# Nanobody mutations against a Diphyllobothriidae fatty-acid binding protein

The target is a cytosolic fatty-acid binding protein domain-containing protein from Diphyllobothriidae.

Target sequence: MDAFVGSWKLENSVGYEDYLARIGVGLITRKALNGVKPTLTISLLGEKYVMKEESKIKSTVTVFEMGVPFDELTPAGQPVKSVITLEGLEMKQVQTGPLKKIEITRVVDGANLKTVIRVDEITCQRTYMRLM

Starting nanobody, numbered sequentially along the chain: EVQLQASGGGLVQAGGSLRLSCAASGSSFILFYGAWYRQSPGKERELVAKSLGGLISYADSVKGRFTISNDAAKNTVDLQMNSLKPEDTAVYYCNAEIILGPRSTGDVEKVWGQGTQVTVSS

Predicted complex (target, then binder):
Amino acid sequence: MDAFVGSWKLENSVGYEDYLARIGVGLITRKALNGVKPTLTISLLGEKYVMKEESKIKSTVTVFEMGVPFDELTPAGQPVKSVITLEGLEMKQVQTGPLKKIEITRVVDGANLKTVIRVDEITCQRTYMRLM
Amino acid sequence: EVQLQASGGGLVQAGGSLRLSCAASGSSFILFYGAWYRQSPGKERELVAKSLGGLISYADSVKGRFTISNDAAKNTVDLQMNSLKPEDTAVYYCNAEIILGPRSTGDVEKVWGQGTQVTVSS
């Protein structure tokens, strides 16, 4: 199911600054990141997914295959091992670092892509609107 | 240290076809974005086609005639140009974005190939 494929513009964000602080992003940087509304583009390249998130201050690209572990950096620049899977209608990502486990769930609901990020007791919700 | 090699240009009569190829080489990288631009004398460089993974778009002037394709296994970005017109005459440049090293995220390197001349005679 490629319901996730497309371009998505951030519309609403709750708890993102708290999430960034918990994972170690400094005050100036997390204020800047919380102040932009990036575009997330998800596409297929063979058996791999390409997720590109762009804003005027930062661009991040993730290339992965479902169920295959890969290395990436958190927004704080810390290395983690990540695995992304499809479980029913949910795209679930688990990031495992030396100190923390971060769980990210993505669901497409009509014209919205809803993302929930969980670390410790913190929950961050980010909702994107489909641009196509 | 990734390098792009563009090839496939030349002289062709109107109505003909050419295939441009852009091959990336280097150590340990992932090519996730490819694009072709063109520049005619006295004009700004314009985007012709782009591919972000499998999401593709074309300039209006080439829709239906040109096809961009990415081959992740070969690290190539090709442009098949059919039904060529004299106004397609230009130097064509390939552009790619890559991720270096063992991580699947991080710094993106933008790489340009050398131009390849396409000349379409009437």

All structures and binding outcomes here come from computational prediction, not from measurement.

## CDR2 and the target strand around Ser43

The first design changes binder Gly53 to Glu. This CDR2 glycine only grazes target Ser43, Leu44, Leu45 and Val50. The takeaway is that predicted binding deteriorates sharply, with no reliable pose. A charged side chain probably fits poorly in this close, largely hydrophobic spot. The starting nanobody remains the template, the best design so far and the basis for the next.

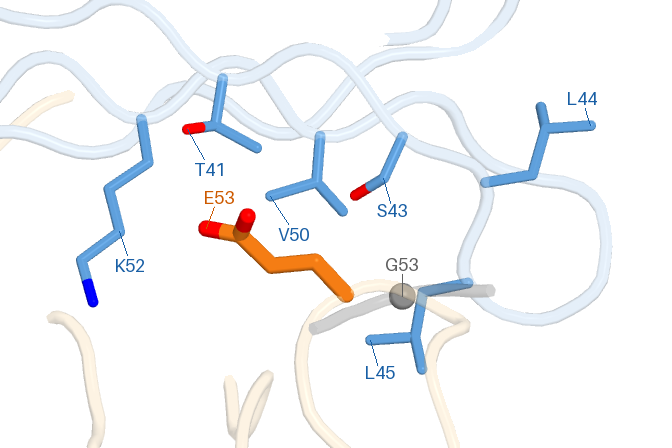
Gly53 to Glu near target Ser43, Leu44, Leu45 and Val50, with the old side chain in gray, the new one in orange and target residues in blue. These views use one predicted model apiece and draw its polar contacts as dashes; a bond that most other predictions lack is treated as absent in the text.

Next come Phe32 to Trp, Leu52 to Pro, Gly53 to Asp and Thr105 to Ile. Phe32 rests on target Val50 and Val61, and Thr105 on target Val61, Thr62 and Glu72. Leu52 touches target Thr41 and Lys52 and hydrogen-bonds through its backbone to target Ser43, beside Gly53. For this binder, predicted association is strongly disfavored relative to the template, and no dependable complex emerges. Another acid at 53 is suspect, as is proline's missing backbone NH, but the effects cannot be separated.

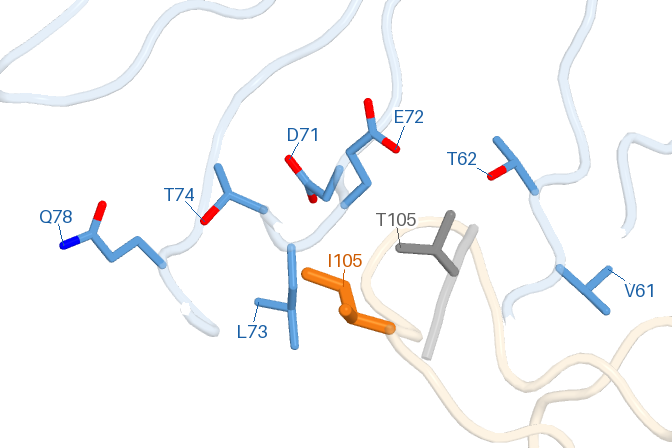
Thr105 to Ile, laid onto the earlier pose, near target Val61, Thr62 and Glu72.

Another design pairs Phe32 to Tyr with Gly53 to Arg, altering the ring on target Val50 and Val61 and the glycine by target Leu44. In summary, it is a large predicted setback, without a credible pose. Both charges have now fared badly at 53, hinting at a lack of room, though the tyrosine hydroxyl could also contribute.

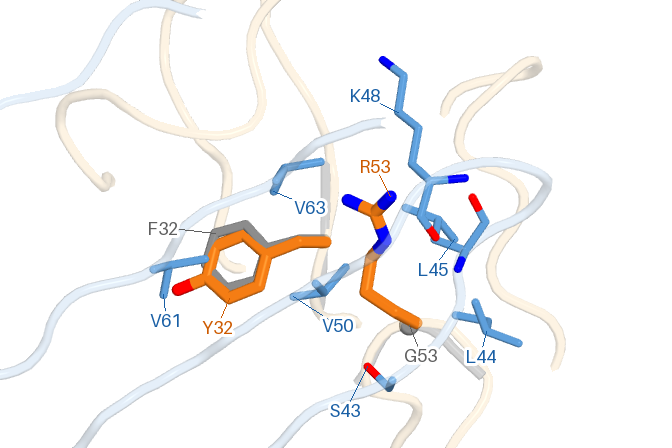
Phe32 to Tyr and Gly53 to Arg, laid onto the earlier pose, near target Leu44, Leu45, Val50 and Val61.

Leu52 to Phe comes with Glu97 to Ser. The leucine lies against target Thr41 and Lys52, and the CDR3 glutamate forms a salt bridge with that lysine. Predicted binding is better than the template's. Phe52 keeps the old contacts and also packs against target Ser43 and Val50, while the backbones of binder Gly54 and Leu55 gain hydrogen bonds to target Ser43. Ser97 makes no lasting contact, so the broader ring is the likelier source of the gain. Both mutations enter the template.

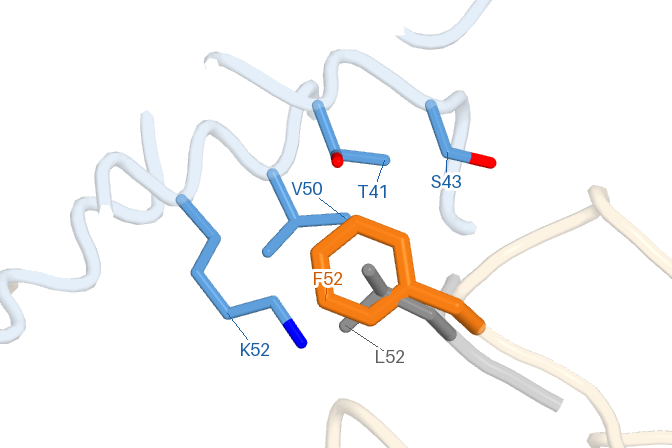
Leu52 to Phe among target Thr41, Ser43, Val50 and Lys52.

Now Gly54 goes to Tyr and Leu55 to Ser. Both backbones hydrogen-bond to target Ser43; Gly54 also pairs with the backbone of target Leu44, and Leu55 covers target Val5, Gly6 and Ser43. With these in place, the binder is predicted to underperform the template. Tyr54 keeps the backbone bonds, adds packing along target Leu44, Leu45 and Gly46, and hydrogen-bonds to the backbone of the last. Ser55 adds a hydrogen bond to target Ser43 but loses the leucine's packing, which may outweigh those additions.

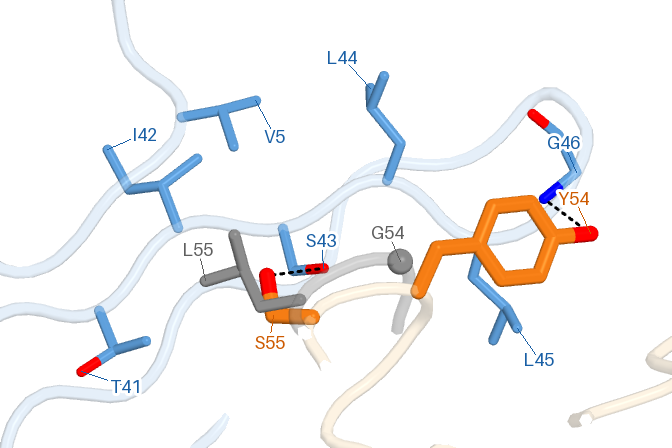
Gly54 to Tyr and Leu55 to Ser near target Val5, Ser43, Leu44, Leu45 and Gly46.

Leu55 to Phe, on its own, replaces that same cover over target Val5, Gly6 and Ser43. The model gives severely impaired binding and cannot place the nanobody with confidence. Hydrophobicity alone seems insufficient here, perhaps because a rigid ring cannot settle where leucine does.

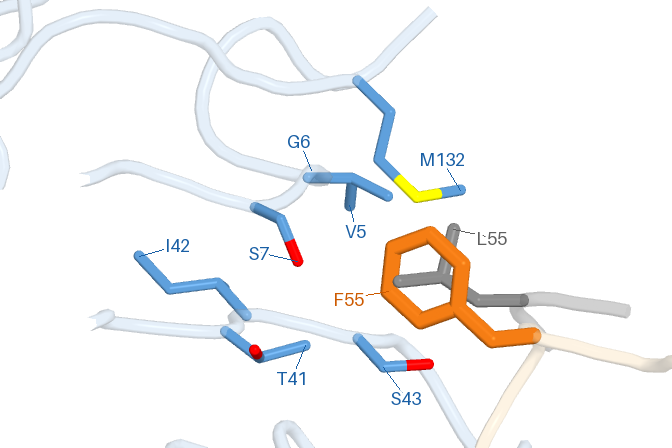
Leu55 to Phe near target Val5, Gly6 and Ser43.

## The loops around target Val63 and Ser43

The next design combines Ile30 to Thr, Phe52 to Leu, Ser104 to Pro and Asp107 to Pro. Ile30 in CDR1 touches target Val63, Phe52 spans target Thr41, Ser43, Val50 and Lys52, and Asp107 has no persistent contact. Ser104 leans on target Phe70 and bonds to the backbone of target Val63 through both backbone and side chain. The takeaway is a steep fall in predicted binding, with no trustworthy pose. Prolines could disrupt CDR3's backbone pairing, and the other mutations trim hydrophobic surface, so the cause is unresolved.

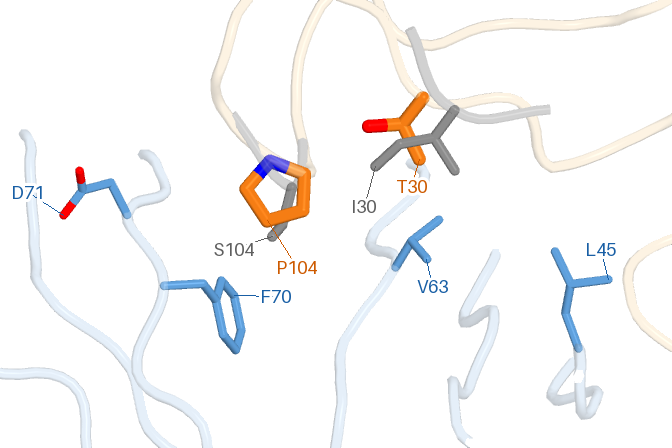
Ser104 to Pro and Ile30 to Thr near target Val63 and Phe70.

Phe52 to Leu is then paired with Leu55 to Ile, changing the side chains over target Val50 and target Val5, respectively. Computed association is heavily disfavored relative to the template, and the placement is uncertain. Leu52 supports a pose in the starting nanobody, so suspicion falls partly on isoleucine, whose branch next to the backbone may disturb the loop.

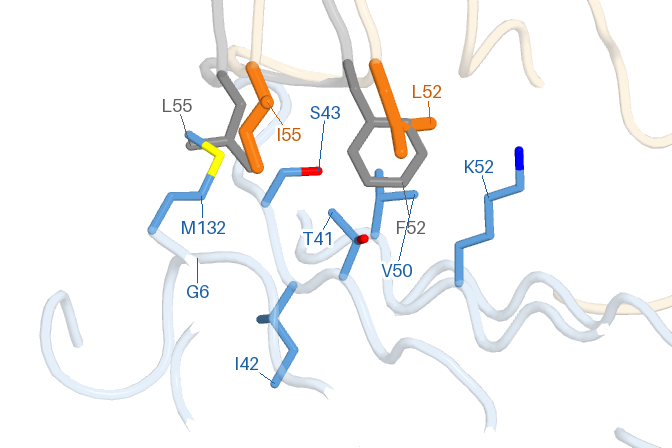
Phe52 to Leu and Leu55 to Ile near target Gly6, Thr41, Ser43 and Val50.

Ile30 to Thr and Ser104 to Arg both alter residues that contact target Val63, with the serine also meeting target Phe70. The summary is a major predicted setback, lacking a settled pose. Threonine offers the valine less hydrophobic surface, and arginine may be too large where the backbones meet. Either could be responsible.

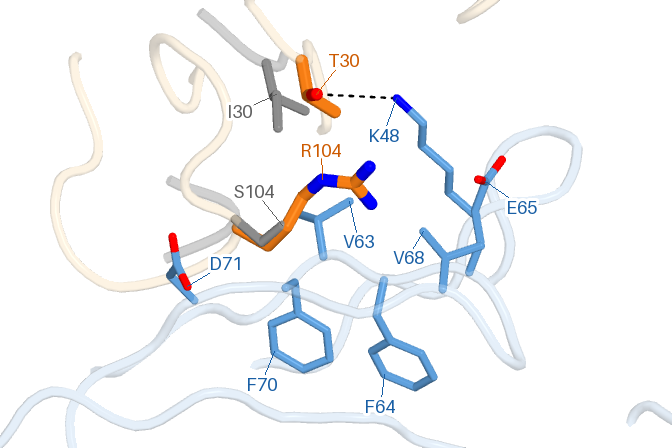
Ser104 to Arg and Ile30 to Thr near target Val63, Phe70 and Asp71.

Gly53 to Met revisits the light contact with target Ser43, Leu44, Leu45 and Val50. Predicted binding is far worse than the template's, and no convincing complex forms. Methionine is uncharged and flexible, so the trouble at 53 is probably space, or a backbone shape that suits glycine.

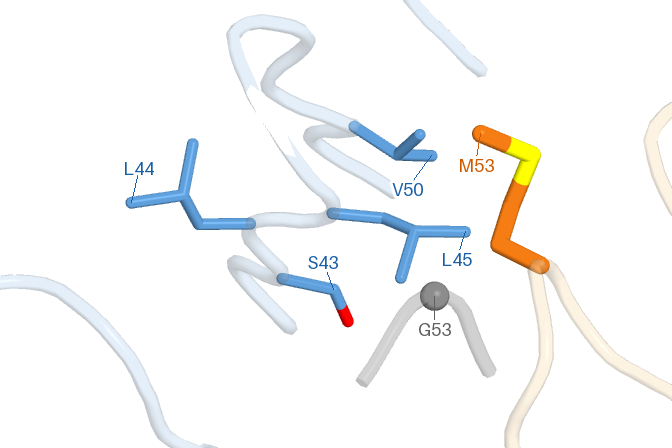
Gly53 to Met beside target Ser43, Leu44, Leu45 and Val50.

Phe52 to Trp arrives with Arg103 to Ala, Ser104 to Val and Val108 to Met. Phe52 covers the patch around target Val50, and Arg103 brushes target Asp71, Glu72 and Leu73. Ser104 pairs with target Val63, and Val108 sits on target Val61. This binder is expected to underperform the template badly, with no clear docking position. Larger side chains at 52, 104 and 108 may crowd the interface, but none is tested alone.

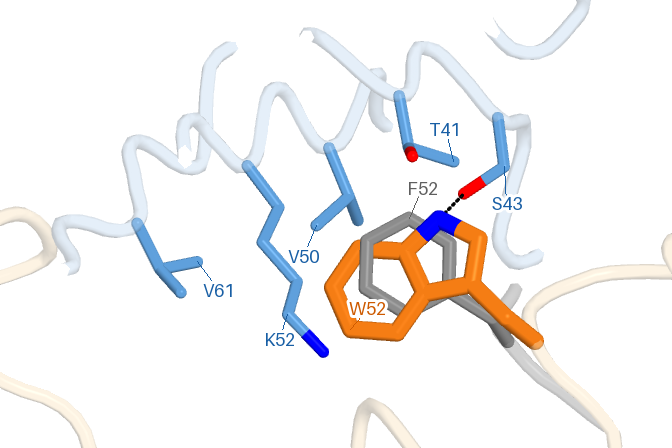
Phe52 to Trp near target Thr41, Ser43, Val50 and Lys52.

## Binder positions 52 to 55

Leu55 to Asn swaps the side chain on target Val5, Gly6 and Ser43 for one of similar size. The model reports greatly impaired binding and leaves the pose unresolved. An amide is a poor substitute for nonpolar packing. Together with the other variants at 55, this suggests that both leucine's shape and its hydrophobicity matter.

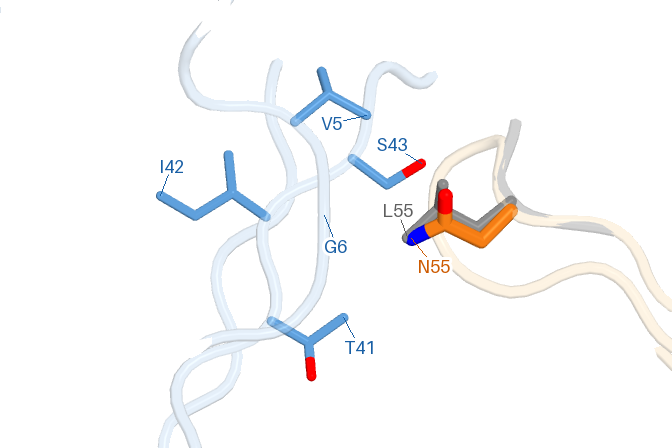
Leu55 to Asn, laid onto the earlier pose, near target Val5, Gly6 and Ser43.

Gly54 to Arg changes a residue whose backbone bonds to target Ser43 and Leu44. Here the takeaway is that predicted binding improves. Arg54 preserves those bonds, lies along target Leu44 and forms a salt bridge with target Asp2. As the tyrosine variant also suggests, position 54 seems to have room for a large side chain, and arginine supplies both packing and a complementary charge. Arg54 joins the template.

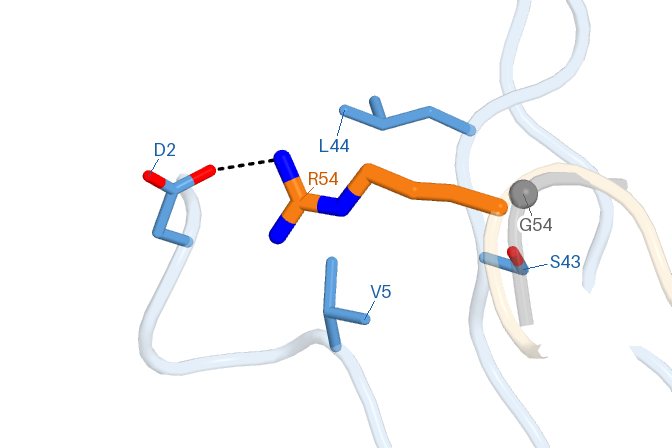
Gly54 to Arg near target Asp2, Val5, Ser43 and Leu44.

Phe52 to Leu is next combined with Ser104 to Ala. The ring covers target Thr41, Ser43, Val50 and Lys52, and the serine contacts target Val63 and Phe70. Predicted association is disfavored relative to the template. Leu52 keeps its backbone bond but packs only against target Thr41. Ala104 retains the backbone pairing and the contact with target Phe70, losing the hydroxyl's hydrogen bond. Either loss could explain the drop.

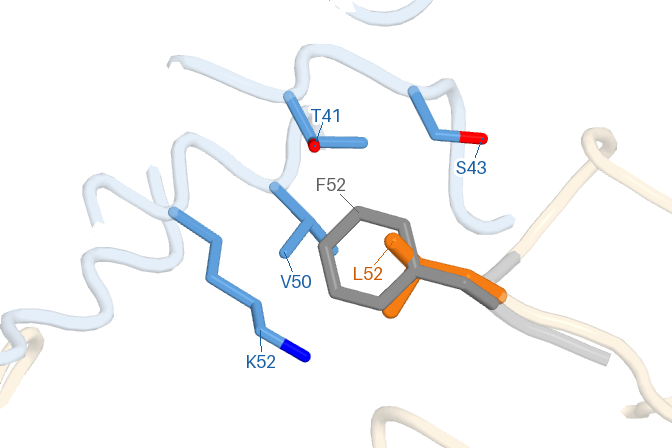
Phe52 to Leu among target Thr41, Ser43, Val50 and Lys52.

Gly53 to Leu and Arg54 to Gly change the glycine skimming target Ser43, Leu44 and Leu45 and the arginine reaching target Asp2. In summary, the prediction is a severe setback, with no firm pose. Apart from Leu53, this is the previous template, which docks well, so the leucine is the likely reason the pose disappears.

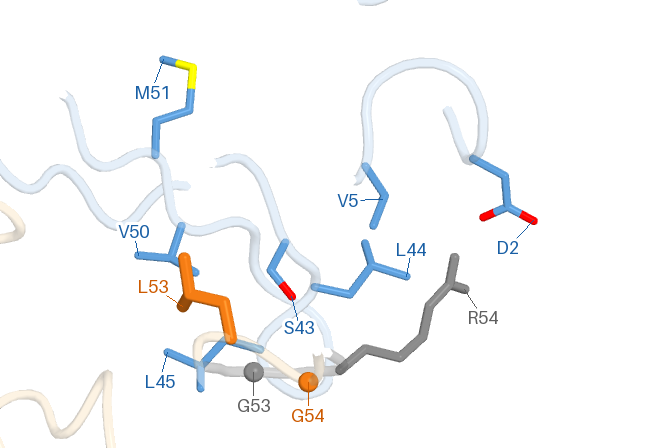
Gly53 to Leu and Arg54 to Gly, laid onto the earlier pose, near target Asp2, Ser43, Leu44 and Leu45.

Phe52 to Leu now appears alone, removing the ring from target Thr41, Ser43, Val50 and Lys52. Computed binding is worse than the template's. Leucine keeps the backbone bond and touches target Thr41 and Val50, but no longer packs against target Ser43 or Lys52. This isolates the preference for phenylalanine, probably for its wider coverage, and may account for the drop seen alongside Ala104.

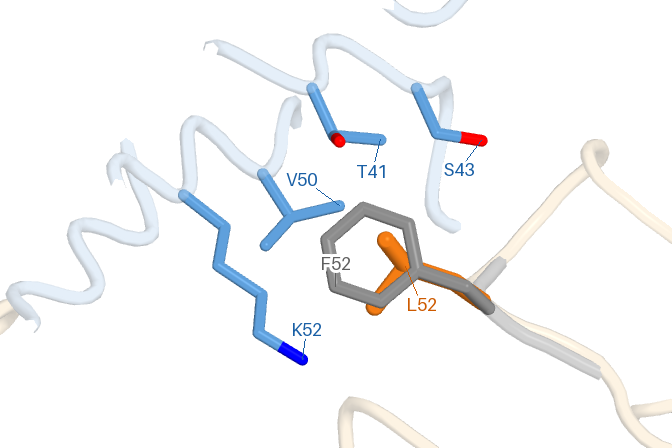
Phe52 to Leu as a single mutation, near target Thr41, Ser43, Val50 and Lys52.

## Around target Lys52, Val61 and Val63

Another design makes Ser28 to Thr, Ser97 to Glu, Ile99 to Leu and Ser104 to Ala. Ser28 and Ser97 have no stable target contact, Ile99 touches target Val61, and Ser104 engages target Val63 and Phe70. With these in place, the binder is predicted to outbind the template by a wide margin.

Glu97 restores the salt bridge with target Lys52, and Leu99 reaches target Val63 as well as Val61. Ala104 keeps the backbone pairing and packing, while Thr28 stays out of contact. Elsewhere, binder Phe32 gains target Leu45, Thr105 hydrogen-bonds to target Thr62, and Gly106 pairs with the backbone of target Val61. CDR3 seems to sit more snugly along the strand, though no single mutation can take the credit. All four carry into the template.

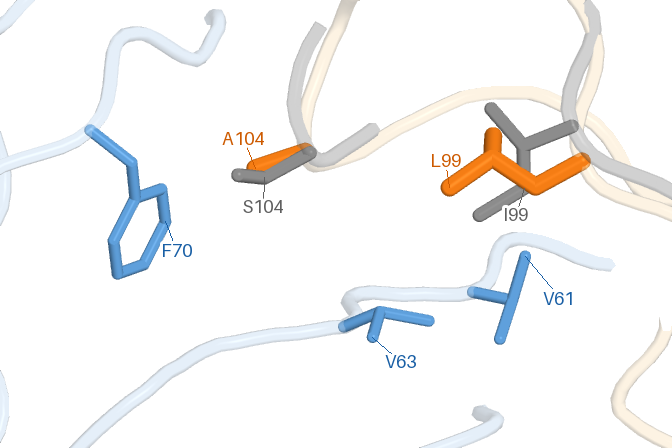
Ser104 to Ala and Ile99 to Leu near target Val61, Val63 and Phe70.

Ile30 to Ala and Phe52 to Tyr alter the contact with target Val63 and the ring over target Thr41, Ser43, Val50 and Lys52. The model predicts strongly impaired binding. Ala30 still touches the valine, and Tyr52 keeps the packing while adding hydrogen bonds to the backbones of target Thr41 and Lys52. Binder Phe29 and Phe32 gain contacts with target Val63 and Lys52, respectively.

However, Phe32 loses target Leu45, Leu55 loses its backbone bond to target Ser43, and Thr105 loses its bond to target Val61. Binder Glu97 also ends up near the like-charged target Glu54. Either mutation may shift the fit enough to outweigh the new contacts, and the template stays unchanged.

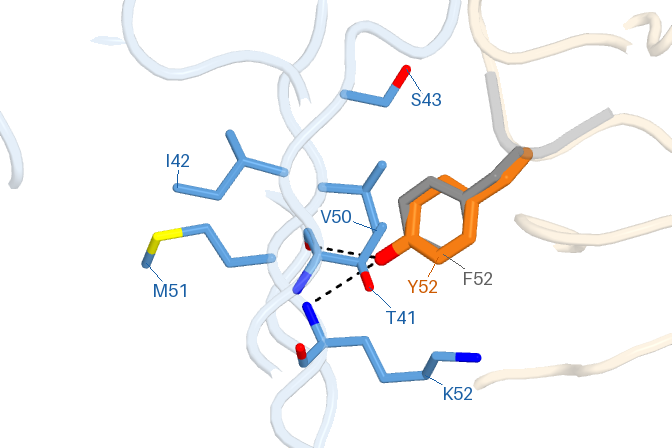
Phe52 to Tyr near target Thr41, Ser43, Val50 and Lys52.

## What this target wants from a binder

The best design overall carries Ser28 to Thr, Leu52 to Phe, Gly54 to Arg, Ile99 to Leu and Ser104 to Ala, with the original Glu97 restored. Its interface is confidently modelled, and its predicted binding is far better than the starting nanobody's.

Final sequence: EVQLQASGGGLVQAGGSLRLSCAASGSTFILFYGAWYRQSPGKERELVAKSFGRLISYADSVKGRFTISNDAAKNTVDLQMNSLKPEDTAVYYCNAEILLGPRATGDVEKVWGQGTQVTVSS

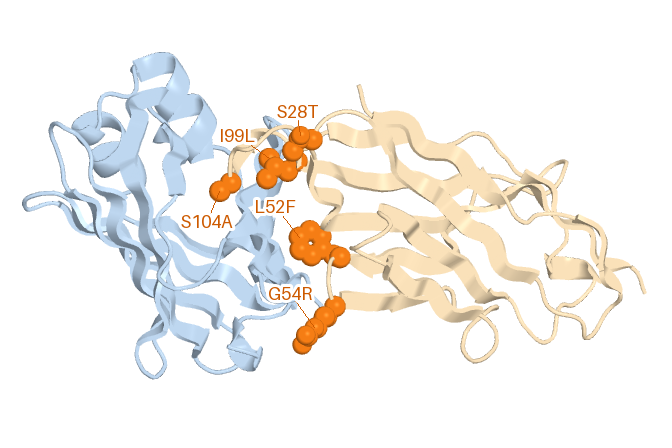
The final complex, with the target in pale blue, the binder in pale orange and side chains that differ from the start as orange spheres.

The predictions favor a binder that makes backbone hydrogen bonds along two target strands, with CDR2 at Ser43 and Leu44 and CDR3 at Ser59, Val61 and Val63. In CDR2 they favor phenylalanine at 52, glycine at 53, arginine at 54 and leucine at 55. The arginine's salt bridge with target Asp2 is absent from the final model, so its packing on target Leu44 is the more consistent feature.

The favored design also covers target Leu45, Val50, Val61 and Val63 with the hydrophobic binder residues Ile30, Phe32, Leu99 and Val108. It places an acid at 97 opposite target Lys52 and a small residue at 104 beside target Phe70, though these choices are tested only in combinations.

The predictions argue most clearly against adding a side chain at binder position 53, putting a polar, aromatic or beta-branched residue at 55, or shrinking Phe52. With less certainty, they disfavor trimming Ile30, enlarging the ring at 52, and placing proline or a bulky residue at 104.